User: The target is a bacterial polymerase nucleotidyl transferase domain-containing protein.

Target sequence: MTTSHDIRTLIQIIVNKLVAEYAPKQVILFGSYAYGAPGPDSDIDLLIIKETPERFIDRWMAVKRILTGTHPSVPLEAIVLTPDEIEKRLAVGDQFIKEIFNKGEVLYAA

Starting antibody Fv, each chain numbered sequentially: VH: QVQLVQSGAEVKKPGASVKVSCKAFGYTFTGYPMHWVRQAPGQGLEWVGWINPYDGATNYAQKFQGRVTMTRDTSISTAYMELSRLRSDDTAVYYCARKDTGSKGIAIWGQGTMVTVSS VL: DIQMTQSPSSVSASVGDRVTIACRASESVILQLNWYQQRPGKAPQLLIYAADNLASGVPSRFSGSGSGTDFTLTINSLQPEDFATYYCQQQYVDPLTFGGGTKLEIK

Every structure and binding outcome here is predicted rather than measured.

Sort light D94->S into one of three bins: stronger binder, weaker binder, or no change.

Reply: No predicted change. In CDR-L3, serine keeps aspartate's backbone-to-backbone hydrogen bond with target A110, and trades packing on that residue for hydrogen bonds to the backbone of target A109 and A110. The starting design remains the template, the best so far, on which each variant is built.

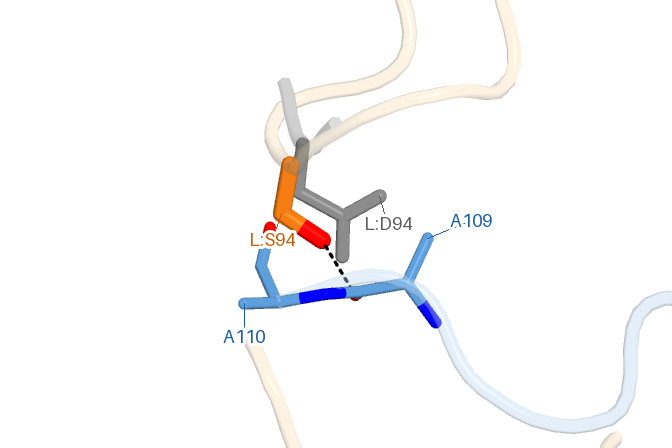
Light D94->S, with the old side chain gray, the new one orange, and target A109 and A110 blue. Here and below, any dashes link polar atoms that lie close in one sampled model; the text goes by what most predictions agree on, which may be fewer bonds.

User: Is predicted binding lower or higher after heavy T28->H?

Reply: Neither; essentially the same. Threonine and histidine at this CDR-H1 position both hydrogen-bond to target H5 and rest against it, so the ring seems to add nothing. The template keeps threonine.

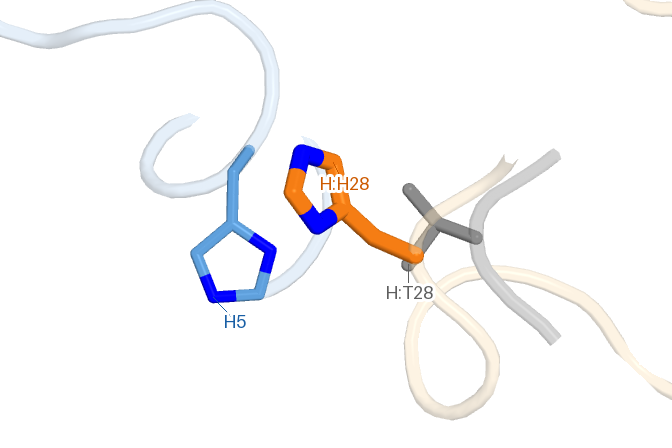
Heavy T28->H beside target H5.

User: Determine whether binding rises after light N53->Q.

Reply: Yes, it is predicted to rise, and the swap enters the template. In CDR-L2, asparagine both touches target N102 and hydrogen-bonds to it, while the longer glutamine keeps only the packing. These contacts do not explain the gain.

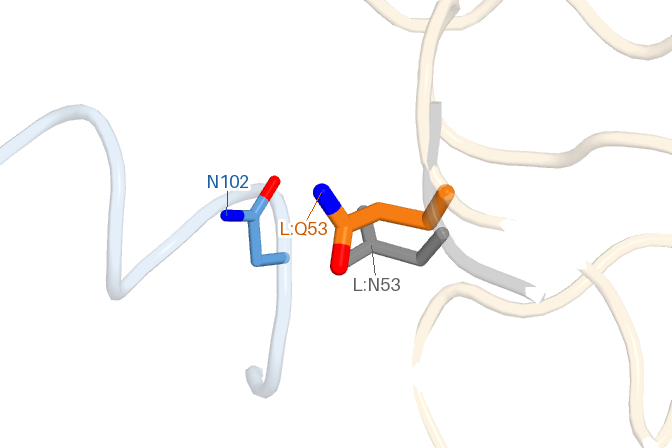
Light N53->Q beside target N102.

User: In what direction, if any, would light L31->F move binding?

Reply: Sharply downward, by prediction. This CDR-L1 leucine nestles against target L90, K98 and F101, whereas the phenylalanine variant has no reliable bound structure. Both side chains are hydrophobic, which suggests that this patch also demands a particular shape.

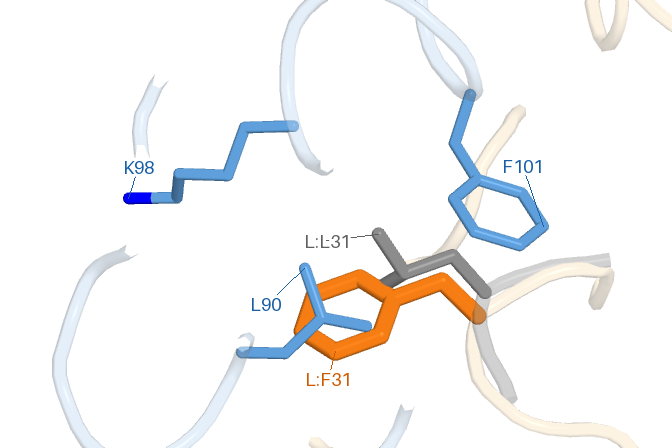
Light L31->F with target L90, K98 and F101.

User: Categorise light L31->M: affinity-enhancing, affinity-reducing, or affinity-neutral.

Reply: Strongly affinity-reducing in the prediction. The antibody can no longer be placed with confidence. Methionine is close to leucine in size but unbranched and more flexible, so it may fit less snugly against target L90 and F101. Leucine stays.

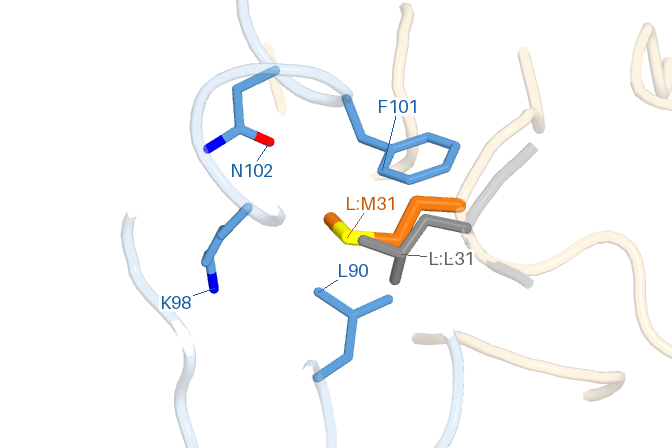
Light L31->M with target L90, K98, F101 and N102.

User: Does light I30->K give a stronger binder, a weaker binder, or no change?

Reply: A much weaker predicted binder. Isoleucine in CDR-L1 covers target P83, I86 and F101, and no dependable complex emerges with lysine. Burying a charge against that nonpolar surface is probably costly.

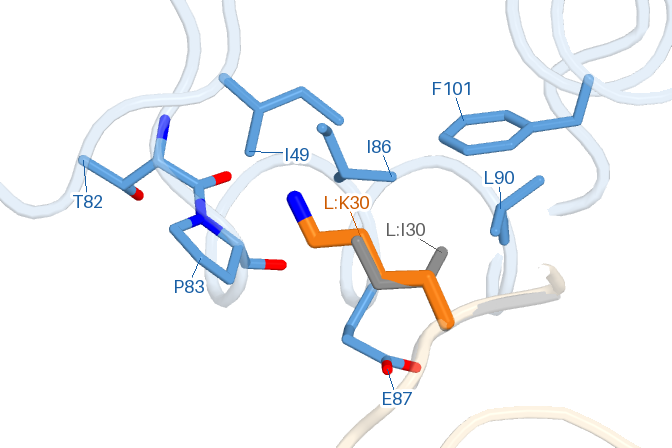
Light I30->K laid onto the template's pose, with target I49, T82, P83, I86, E87, L90 and F101.

User: Is modelled binding lower or higher after light S28->Y?

Reply: Far lower. The small CDR-L1 serine hydrogen-bonds to target E87. Tyrosine also has a hydroxyl, but carries it on a large ring that may not fit here. The variant's placement is too uncertain to confirm this.

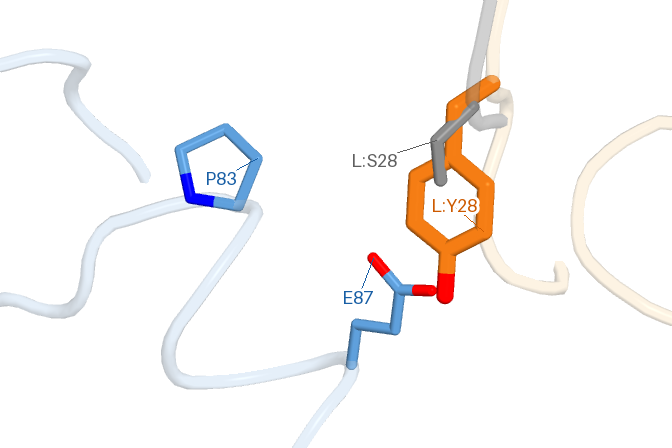
Light S28->Y near target P83 and E87.

User: Determine whether binding rises after light S28->N.

Reply: Yes, predicted binding rises greatly, and this variant becomes the template. Serine's hydrogen bond to target E87 gives way to one from asparagine to the backbone of target P83. Target E87 pairs with light S67 in the framework instead, while heavy S103 gains packing on target V106 and a hydrogen bond to its backbone. The amide's extra reach may let the whole interface settle more favorably.

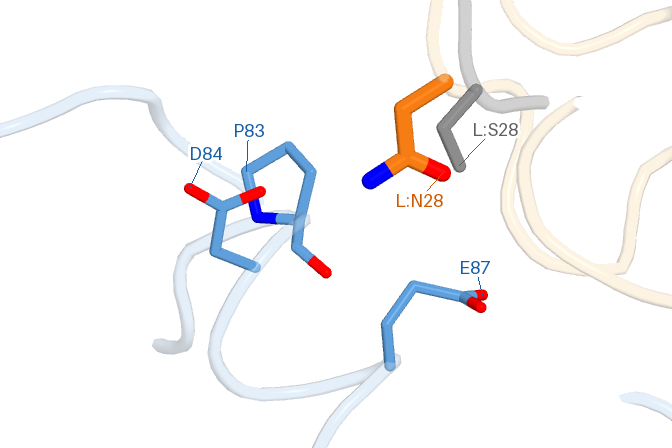
Light S28->N near target P83, D84 and E87.

User: Which way, if any, would light Q53->H move binding?

Reply: Steeply downward, as computed. Glutamine lies against target N102, but histidine yields no trustworthy arrangement. Since asparagine and glutamine both fare better, this spot may suit a flexible amide more than a rigid ring.

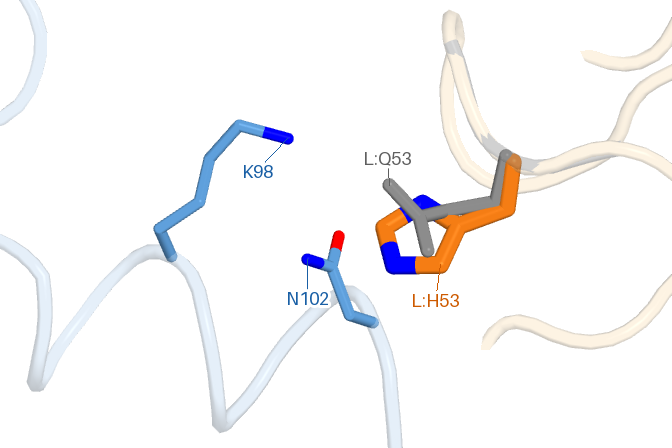
Light Q53->H laid onto the template's pose, with target K98 and N102.

User: Is heavy S103->I affinity-enhancing, affinity-reducing, or affinity-neutral?

Reply: Predicted to be severely affinity-reducing. This CDR-H3 serine touches target V106 and hydrogen-bonds to its backbone; with isoleucine, the binding mode is unresolved. Losing the hydroxyl and adding branched bulk near the target's backbone could both contribute.

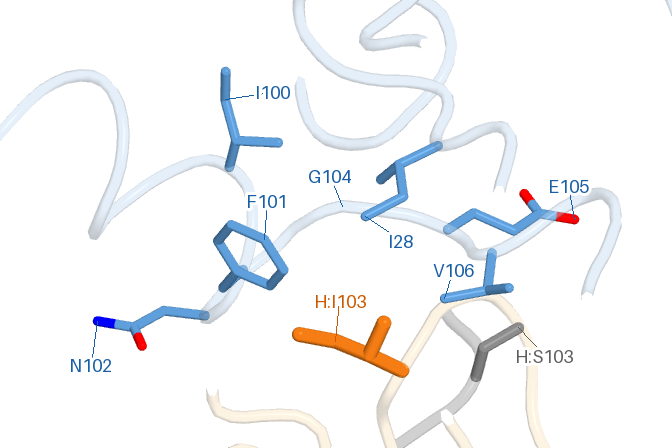
Heavy S103->I laid onto the template's pose, with target I28, I100, F101, N102, G104, E105 and V106.

User: Which bin takes light D94->Y: stronger binder, weaker binder, or no change?

Reply: Stronger binder, by prediction, so tyrosine is carried forward. The backbone hydrogen bond with target A110 persists, and tyrosine adds packing against target A109 and A110. Serine's extra hydrogen bonds bring no gain in the starting design, so these terminal alanines seem to reward broad nonpolar contact instead.

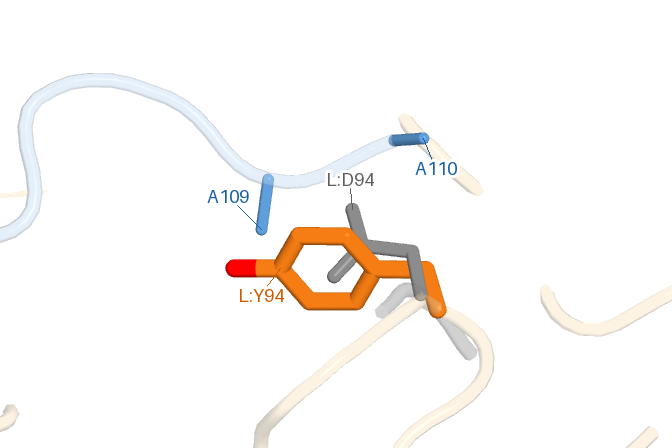
Light D94->Y beside target A109 and A110.

User: Is expected binding lower or higher after light N28->S?

Reply: Lower, so asparagine stays. Returning to serine exchanges the hydrogen bond to the backbone of target P83 for the one to target E87. Light I30 also trades contact with target E87 for target I49, and light Y94 loses its packing on target A110. This supports the idea that asparagine helps seat other parts of the antibody.

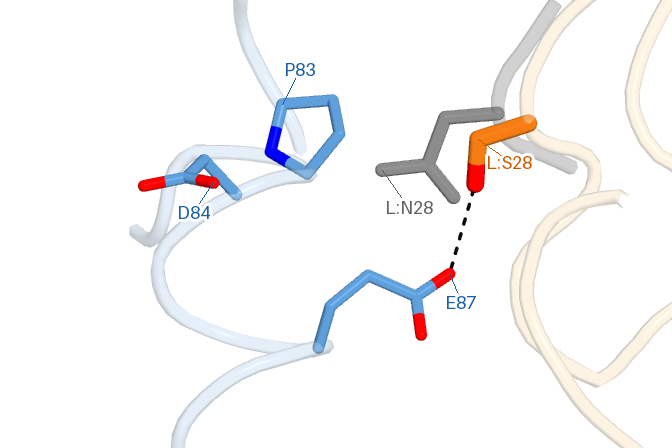
Light N28->S near target P83, D84 and E87.

User: Determine whether binding rises after light Y92->N.

Reply: No, it is predicted to fall a long way. This CDR-L3 tyrosine lies across target K25, Q26 and I49, and its backbone hydrogen-bonds to target Q26. Asparagine gives no credible complex, perhaps because it is too small and polar to cover that surface.

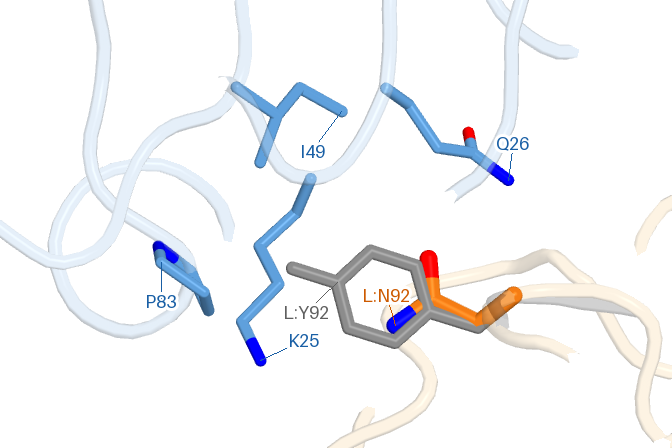
Light Y92->N laid onto the template's pose, with target K25, Q26, I49 and P83.

User: In what direction, if any, would light I30->V move binding?

Reply: No direction; predicted binding stays put. Valine keeps isoleucine's contacts with target P83, I86 and F101 but drops target E87, while light N28 gains packing on target P83. A slightly smaller branched hydrophobe appears sufficient, though the template retains isoleucine.

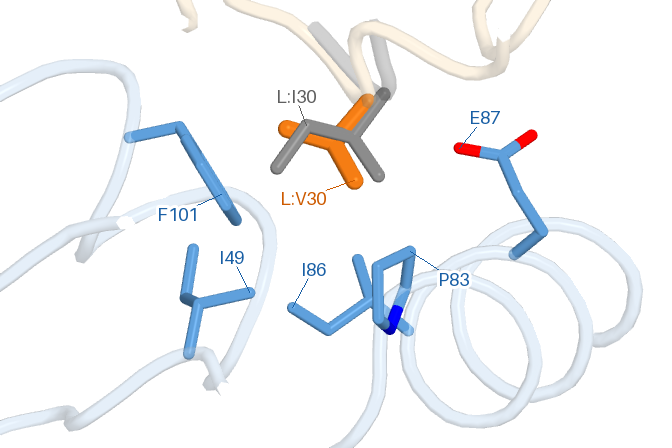
Light I30->V with target I49, P83, I86, E87 and F101.

User: Categorise light Y92->L: affinity-enhancing, affinity-reducing, or affinity-neutral.

Reply: Affinity-neutral, as modelled, so tyrosine stays. Leucine preserves the packing on target K25 and Q26 and the backbone hydrogen bond. It loses target I49, which light I30 picks up in place of target E87. Light N28 also gains packing on target P83 and a hydrogen bond to target D84. The aromatic ring seems dispensable when another sizeable hydrophobic group replaces it.

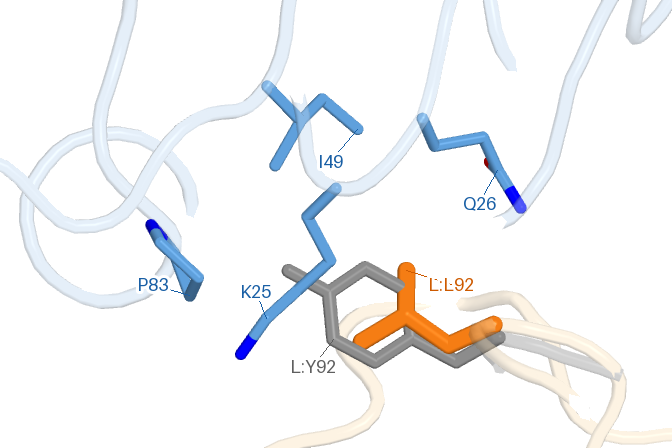
Light Y92->L with target K25, Q26, I49 and P83.

User: Sort light Y92->Q: stronger binder, weaker binder, or no change.

Reply: A far weaker binder is predicted. Where tyrosine covers target K25, Q26 and I49, glutamine leaves the docking uncertain. It is roughly leucine's size, so polarity is a likelier problem than size alone, which also fits the asparagine result.

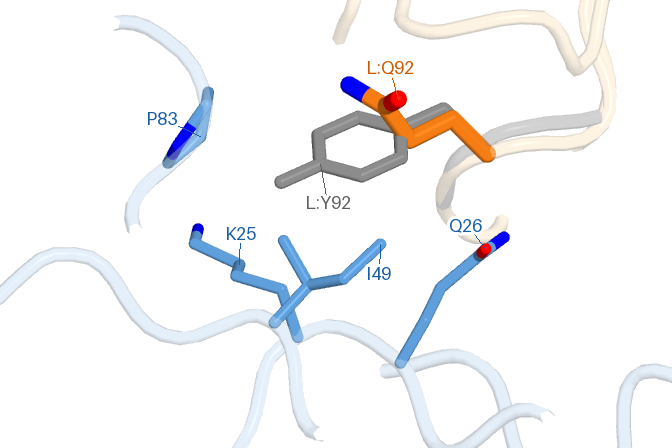
Light Y92->Q laid onto the template's pose, with target K25, Q26, I49 and P83.

User: Is computed binding lower or higher after light L31->G?

Reply: Much lower. Leucine's packing on target L90, K98 and F101 disappears, and glycine only grazes target E87. Heavy S103 shifts its packing from target V106 to target F101, also bonding to the latter's backbone. Light N28 takes over packing on target E87 from light I30, and light Q32 loses its packing on target Q26. These shifts apparently cannot make up for the uncovered hydrophobic patch.

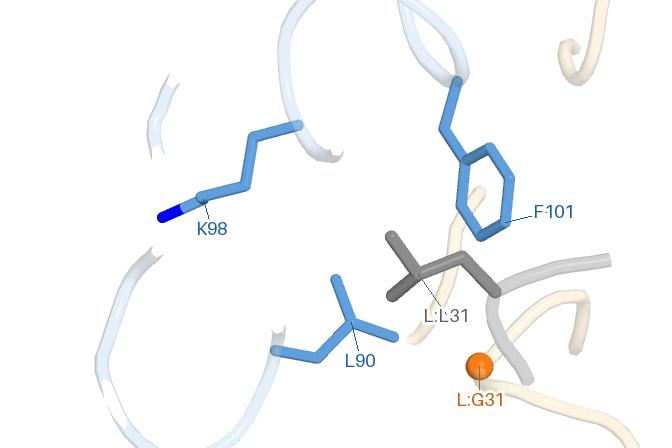
Light L31->G with target L90, K98 and F101.

User: Determine whether binding rises after light A50->E.

Reply: No, it falls sharply in the prediction. Alanine and glutamate at this CDR-L2 position both merely brush target K98, F101 and N102, so the local contacts do not explain it. Elsewhere, light L31 loses packing on target K98, light Q32 loses it on target Q26, and light I30 trades target E87 for target I49. The larger, charged side chain may nudge CDR-L1 out of place.

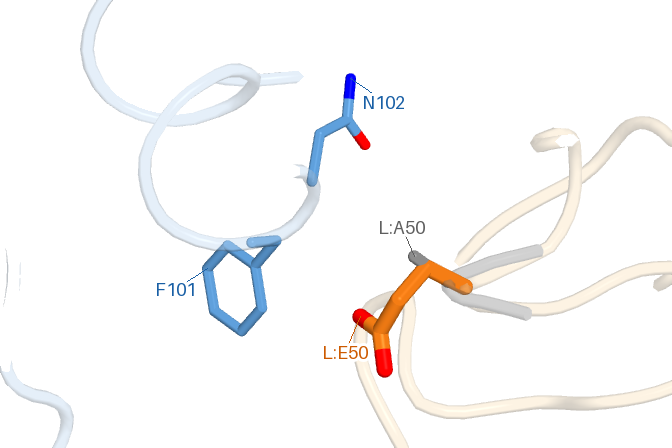
Light A50->E near target F101 and N102.

User: Which design ranks best overall?

Reply: The template carrying light S28->N, N53->Q and D94->Y. It is predicted to bind far better than the start, and its interface is modelled with confidence.

Final sequence: VH: QVQLVQSGAEVKKPGASVKVSCKAFGYTFTGYPMHWVRQAPGQGLEWVGWINPYDGATNYAQKFQGRVTMTRDTSISTAYMELSRLRSDDTAVYYCARKDTGSKGIAIWGQGTMVTVSS VL: DIQMTQSPSSVSASVGDRVTIACRASENVILQLNWYQQRPGKAPQLLIYAADQLASGVPSRFSGSGSGTDFTLTINSLQPEDFATYYCQQQYVYPLTFGGGTKLEIK

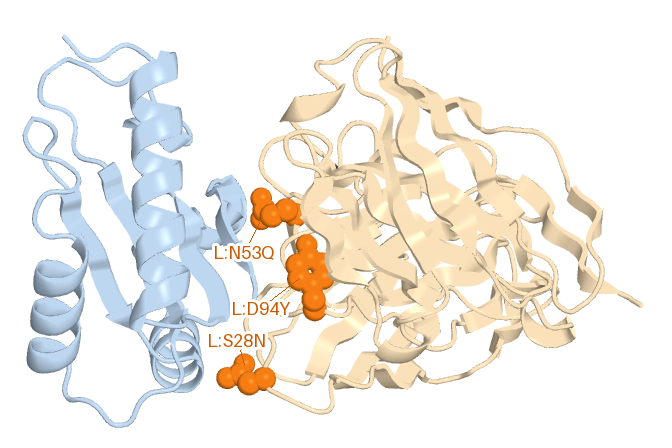
The whole final complex, with the target pale blue, the antibody pale orange, and side chains that differ from the start as orange spheres.

User: What does this target want from a binder?

Reply: The predictions favor an interface carried mainly by the light chain, with branched hydrophobes against target P83, I86, L90 and F101: isoleucine or valine at light 30, and leucine at light 31. They also favor tyrosine or leucine at light 92 over target K25 and Q26, and tyrosine at light 94 against the target's terminal alanines.

Around these, they favor asparagine at light 28 to reach the backbone of target P83, glutamine at light 53 beside target N102, and serine at heavy 103 beside target V106. The final model also has light Q32 and the backbone of light Q91 hydrogen-bonding to target Q26, and a salt bridge from light D52 to target K98, though no swap tests those positions.

The predictions argue against lysine at light 30, glutamate at light 50 and polar amides at light 92. They also disfavor tyrosine at light 28, histidine at light 53 and isoleucine at heavy 103. At light 31, hydrophobicity alone appears insufficient: a larger side chain, a more flexible one and none at all each rank far below leucine.